# A minibinder against a PEP-CTERM sorting domain-containing protein

Our target was a PEP-CTERM sorting domain-containing protein: MNTKHTMMALAIGAAFLTTGAQAAMLDFSGTTAGGPTFDRPLETLDFLPLIGEDARYNAFQFTVDTSGFYNFLSTVTGWDNFTLLYGPGFNAASPLTNALAANDDFGAPGQSGFSFGLTAGVAYTFVTTGFDGAVDFGAFNNSIAGPGSIAAVPEAGTLAMMAMGLALVGLLRRRR

Our starting point was a helical minibinder of 63 residues: SLEKLMRKMKKLARVIKALIQKAIKKNGGNPNVTLEQVIDAMDEDDFRELMYLIKKVIKEAKQ

The two are predicted to dock like this:
Amino acid sequence: MNTKHTMMALAIGAAFLTTGAQAAMLDFSGTTAGGPTFDRPLETLDFLPLIGEDARYNAFQFTVDTSGFYNFLSTVTGWDNFTLLYGPGFNAASPLTNALAANDDFGAPGQSGFSFGLTAGVAYTFVTTGFDGAVDFGAFNNSIAGPGSIAAVPEAGTLAMMAMGLALVGLLRRRR
Amino acid sequence: SLEKLMRKMKKLARVIKALIQKAIKKNGGNPNVTLEQVIDAMDEDDFRELMYLIKKVIKEAKQ
């Protein structure tokens, strides 16, 4: 990792430590490769640019237990990430609806992030996607930090599939 | 900084490439499109995106 990326990561980490009442940090990783697509908004959140068509994305739905400012950072290697925050709720078919924040570049290539004031109990979604929908996808490492605990919220479709799976398992077990 | 300007220039170039590809598709796949054909294939949001990036490049170049 070159000195600029190391210095940038440390500066972002230091900002987390110096902003208000920092109580928790949530780190998570994943990939947008093979993921669903949507038409990514421009950083100004006012229209859908051609370059952002059919961008692969990862959606991380969460709540916080303490209102306040939270810092978001996505770090990737080898592609150009783009991040957004939505709330309350995220609908990939309507990408401008409930868009709260977006960032193209956070200082260095492969870093995207922002700070935003969150309200406790609201369902937010941190979306990791690419600048160019055709080529910008891959593995990422994300962090969210702020004054409260950050809790992941399962998507409604995931809950429905888990309920269907449990029902099937129950039916199969009853054959005995 | 020069590094930031180069990054913005690269993003502008990628958008221009996408606009050219759009024009190629609208003209039957012929790669020999003219500037007029590229402009004719652009919609209102394409112009807004292009102008947004050009303004960011100009702003960075003045710093």

The site consisted mostly of loops and offered two kinds of chemistry. The target's D80, D104, D105, D132 and D136 supplied negative charge around F131, and the binder's first helix faced them with K11 and R14. The target's L42, F47, P49, L50 and I51 formed a hydrophobic stretch, interrupted by E43 and D46, that mainly met the binder's third helix.

Nobody measured binding here; every structure and outcome came from computational prediction. Each variant was built on the best design so far, the current lead, and compared with it.

## The aspartate cluster and the hydrophobic stretch

In this binder, R14G together with A18S sharply reduced predicted binding. The binder's R14 had formed salt bridges with the target's D80, D132 and D136, while A18 had only grazed the target's L50 and I51. The variant could not be placed reliably on the target. Lost charge and a helix loosened by glycine were plausible causes, though the two substitutions were not separated.

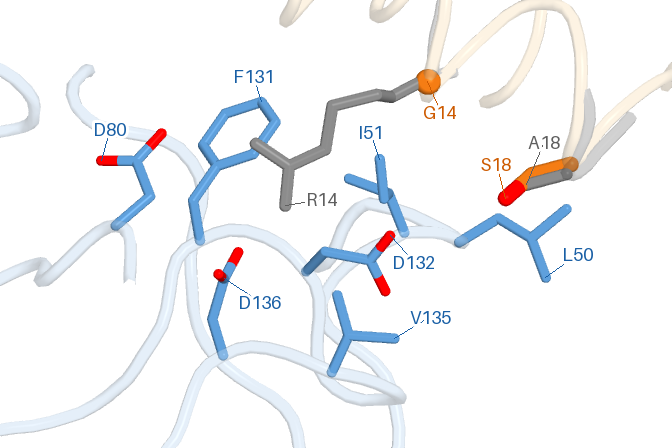
R14G and A18S near the target's L50, I51, D80, D132 and D136, with old side chains in gray, new ones in orange and target residues in blue. Here and below, any dashes link polar atoms that lie close in one sampled model; only those that persist from model to model count as bonds in the text.

For the E49S variant, binding was expected to be on par with the current lead's. On the third helix, glutamate had rested against the target's F47, P49 and I51 and hydrogen-bonded to the backbone of L50. Serine kept only F47, while the binder's Y52 added packing against the target's E43. Glutamate's other contacts seemed to bring little net benefit.

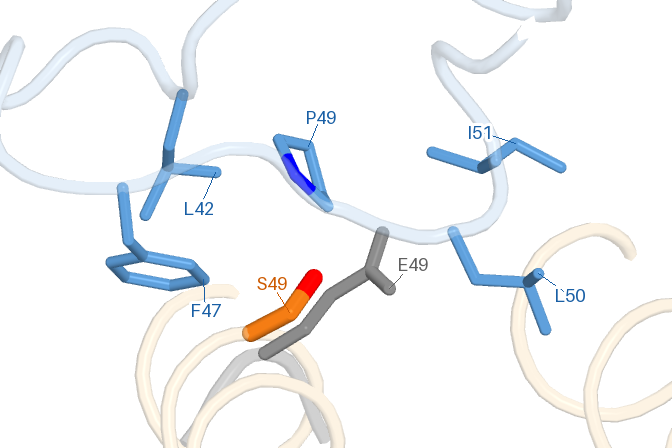
E49S beside the target's F47, P49, L50 and I51.

Introduced into the current lead, R14K produced no net change in modelled binding. Lysine kept the salt bridge to the target's D136 and lay against F131 and D132, so a different positive side chain apparently sufficed.

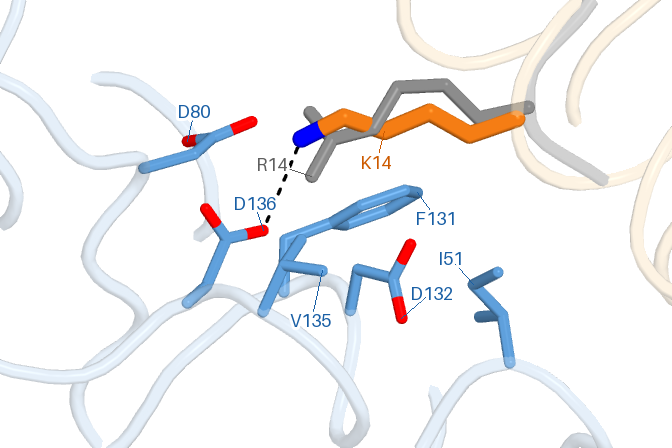
R14K among the target's D80, F131, D132 and D136.

E49M, compared with the current lead, produced tighter predicted binding. Methionine gave up the backbone hydrogen bond but packed against the target's F47, P49, L50 and I51. A flexible, uncharged chain may have fitted this greasy surface without the cost of stripping water from a carboxylate. This variant became the current lead.

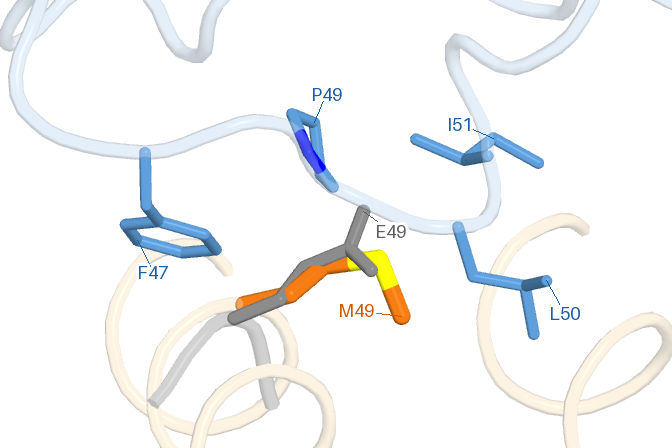
E49M with the target's F47, P49, L50 and I51.

## The ends of the hydrophobic stretch

Between the current lead and the Y52H variant, neither was predicted to be the better binder. Tyrosine had touched the target's L42 and T44 and hydrogen-bonded to E43. Histidine leaned on L42 and E43, and the binder's K56 gained a salt bridge to the target's D104, perhaps offsetting what was lost.

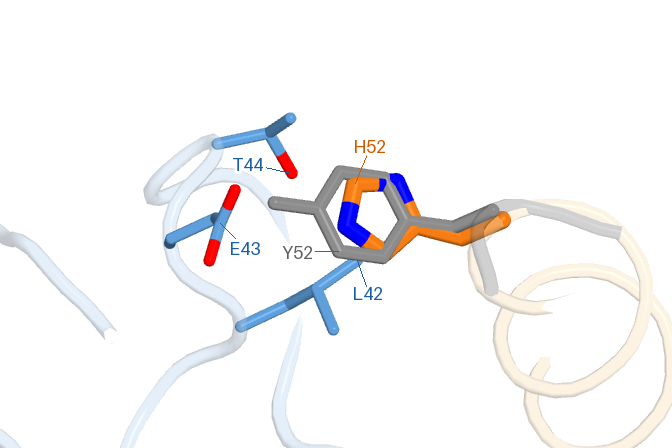
Y52H beside the target's L42, E43 and T44.

With L19F, binding was expected to stay level with the current lead. Leucine and phenylalanine alike only brushed the target's L50 from the first helix. The binder's M49 traded the target's L50 and I51 for L42 and F131, with no evident advantage.

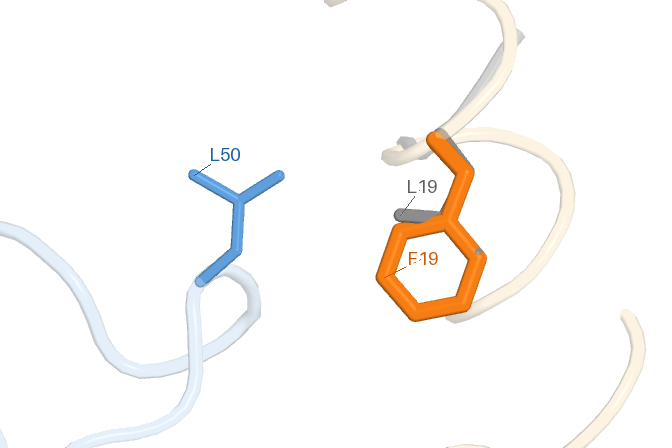
L19F near the target's L50.

## Around the target's F131

In the binder now carrying M49, R14K did not alter predicted binding. Lysine lost arginine's bridge to the target's D132, but paired with D80 and D136 and rested on F131.

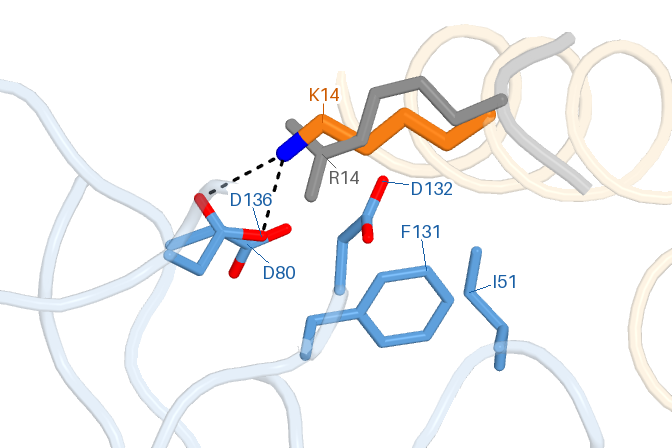
R14K facing the target's D80, F131, D132 and D136.

For the R14N variant, the expected binding was far weaker than the current lead's. Short, neutral asparagine scarcely reached the target's I51 and D132, and the salt bridges were gone. Set beside lysine, this single substitution suggested that polarity was not enough: the position needed positive charge, reach, or both.

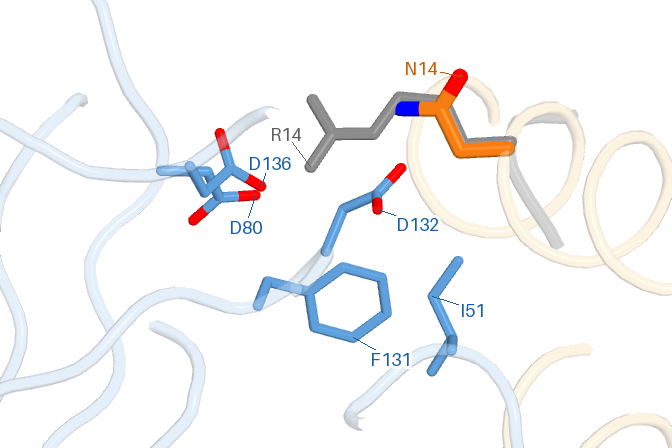
R14N with the target's I51, D80, D132 and D136.

Introduced into the current lead, L53H produced a gain in computed binding. Leucine, on the third helix, had hardly met the target's F131, whereas histidine packed against it. A polar aromatic ring may have suited a phenylalanine in such acidic surroundings. H53 was carried forward alongside M49.

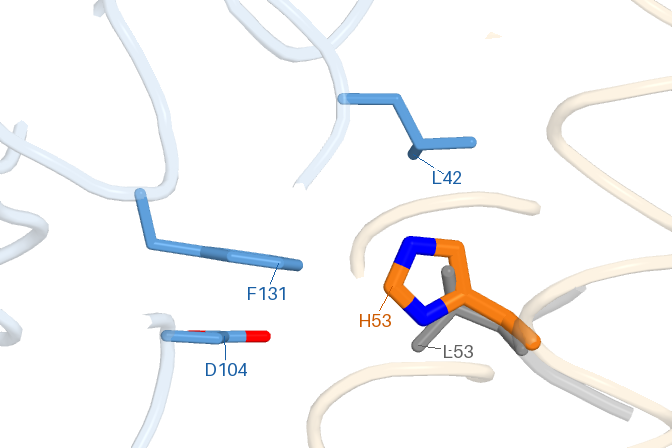
L53H near the target's L42, D104 and F131.

## Along both contact helices

Y52F, set against this new lead, gave equivalent predicted binding. Removing the hydroxyl removed the hydrogen bond to the target's E43, but the ring still lay against L42, E43 and T44. As with histidine, ring packing appeared to be enough.

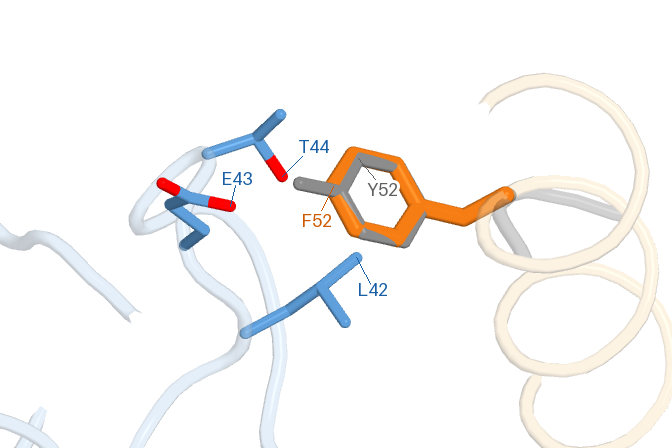
Y52F against the target's L42, E43 and T44.

Of the current lead and the variant combining R14T with D46Q, the better predicted binder was the lead, by a wide margin. Threonine touched the target's D132 but lost arginine's salt bridges and its contact with F131. At the binder's position 46, glutamine settled against the target's L50, which aspartate had only skimmed. The asparagine result made R14T the likelier cause, although this pair could not establish that.

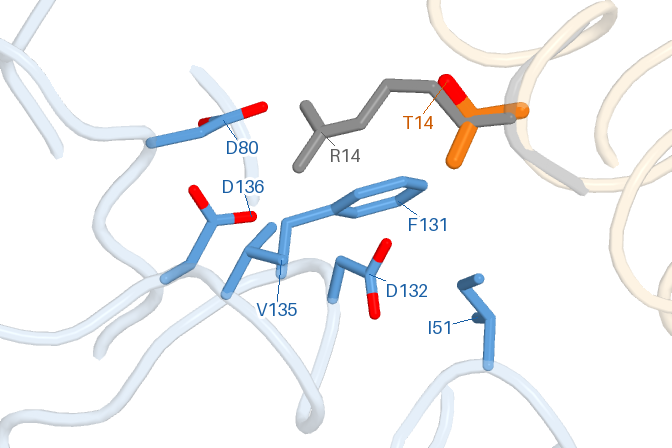
R14T among the target's D80, F131, D132 and D136.

Once D45I and M49D were both in place, binding was expected to stay level with the current lead. Isoleucine kept the contact with the target's F47. The new aspartate held the target's F47 and P49 but let go of L50 and I51, while the binder's A18 picked up I51. Given methionine's earlier gain over glutamate, I45 or A18 may have compensated, but the contacts did not settle it.

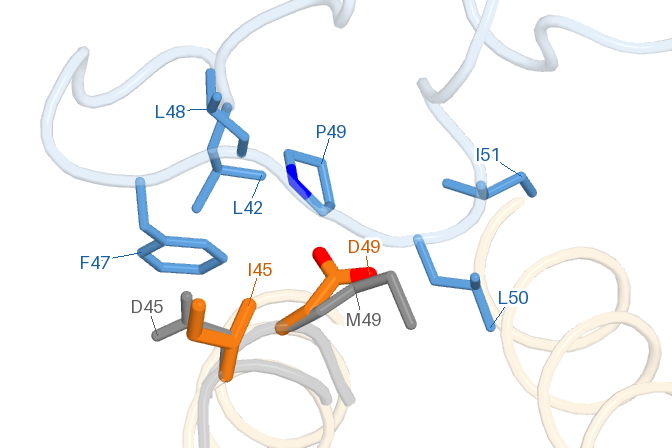
D45I and M49D along the target's F47, P49, L50 and I51.

In the binder carrying both M49 and H53, R14K again left modelled binding unchanged. Lysine bridged to the target's D80 and D136, though not D132, and stayed against F131. The binder's K11 and V15 added packing against the target's D105 and F131, respectively. Arginine remained in the lead.

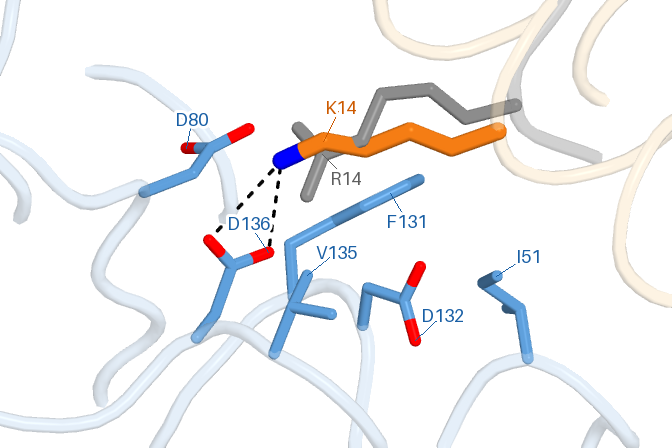
R14K beside the target's D80, F131, D132 and D136.

For the M49V variant, binding was predicted to be far weaker than the current lead's. Methionine had spanned the target's F47, P49, L50 and I51; with valine, no trustworthy arrangement of the complex emerged. Smaller size alone was a poor explanation, since serine and aspartate had been tolerated in other backgrounds. Valine's branching next to the backbone might have strained the helix or its fit, but that remained conjecture.

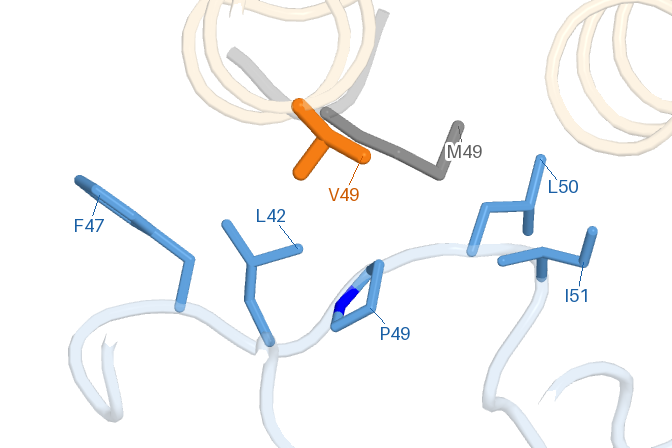
M49V with the target's F47, P49, L50 and I51.

Introduced together into the current lead, R7Y and K11E produced no net change in predicted binding. Glutamate lost lysine's salt bridges to the target's D80 and D104 and put negative charge near D80, though it still touched F131. Tyrosine exchanged arginine's hydrogen bond to the target's G107 backbone for one to D80, and lay along D80, G107, A108 and P109. The binder's K4 also reached the target's G107, and its K8 paired with the target's D105. These gains may have masked a cost of reversing the charge.

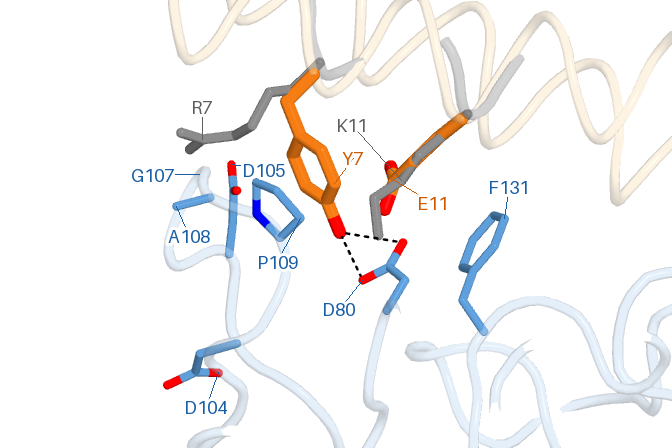
R7Y and K11E near the target's D80, D104, G107, P109 and F131.

## Around the target's F47

L35I with D45Y, compared with the current lead, produced tighter computed binding. Position 35, on the binder's second helix, had no persistent contact with the target before or after. Tyrosine at 45 met the target's F47, as aspartate had, and an aromatic ring was plausibly the better partner. An effect of I35 within the binder was also possible, so neither earned sole credit. Both were carried forward.

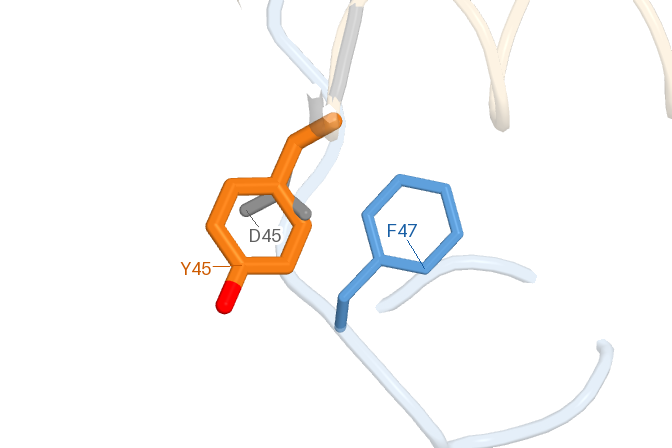
D45Y beside the target's F47.

Of the current lead and the variant with R7N and M49A, neither came out ahead in predicted binding. Arginine had formed a salt bridge with the target's D105 and a hydrogen bond to the G107 backbone; asparagine simply hydrogen-bonded to D105. Alanine retained only the target's F47, while the binder's A18 again met the target's I51. The contacts did not fully explain why losing methionine cost so little.

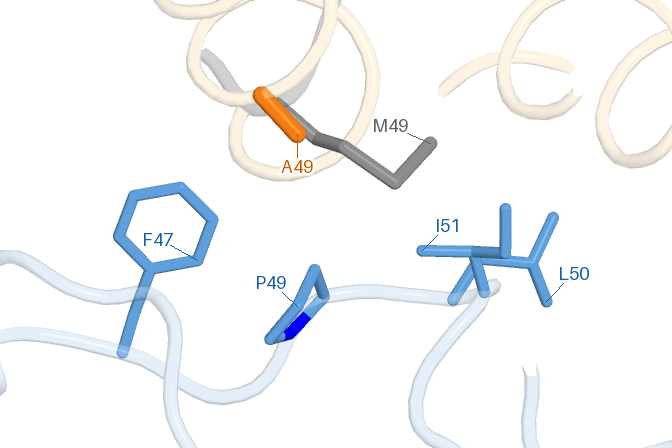
M49A near the target's F47, P49, L50 and I51.

With R48V, binding was expected to decrease relative to the current lead. Valine still touched the target's F47 but could not replace arginine's salt bridge to the target's D46. That lost pairing was the likely cause, perhaps compounded by valine's poorer fit in a helix.

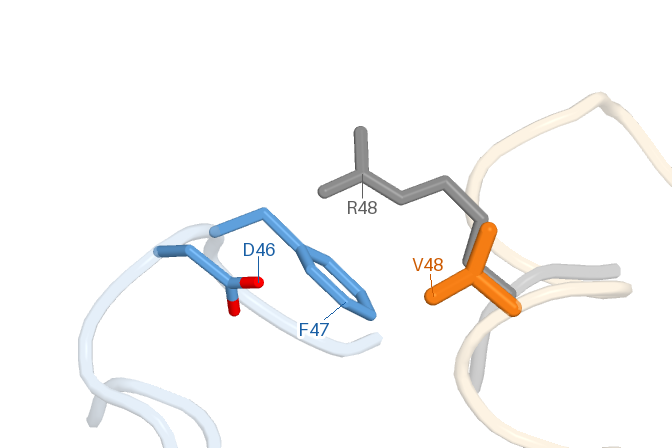
R48V beside the target's D46 and F47.

## The whole interface

The best design carried L35I, D45Y, E49M and L53H. Its interface was modelled with confidence, and it was predicted to bind far better than the start.

Its sequence was: SLEKLMRKMKKLARVIKALIQKAIKKNGGNPNVTIEQVIDAMDEYDFRMLMYHIKKVIKEAKQ

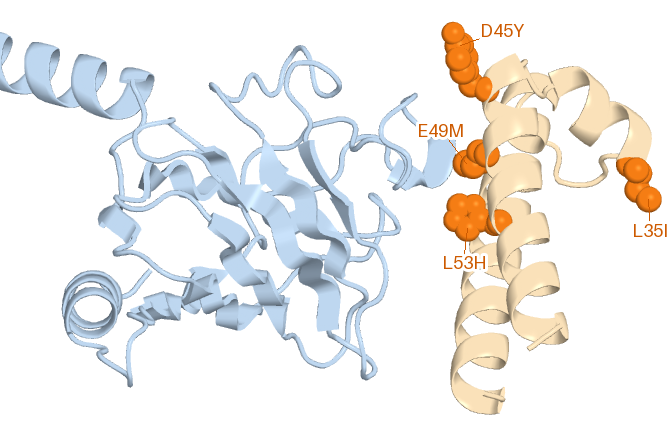
The final complex, with the target in pale blue, the binder in pale orange and the side chains that differ from the start as orange spheres.

So what did this target want? On the binder's first helix, the predictions favored a long, positive side chain at position 14, facing the target's D80, D132 and D136. Arginine and lysine served equally, while every variant with glycine, asparagine or threonine there fared far worse. Positions 7 and 11 were more forgiving, at least in the pairs tried.

On the third helix, the predictions favored arginine at 48 for the target's D46, histidine at 53 against the target's F131, and methionine at 49 across the hydrophobic stretch, although alanine and aspartate at 49 were tolerated alongside other substitutions. Tyrosine at 45, against the target's F47, was favored in company with I35, and position 52 accepted each ring tried. The changes to avoid, by these predictions, were a short, neutral residue at 14 and valine at either 48 or 49.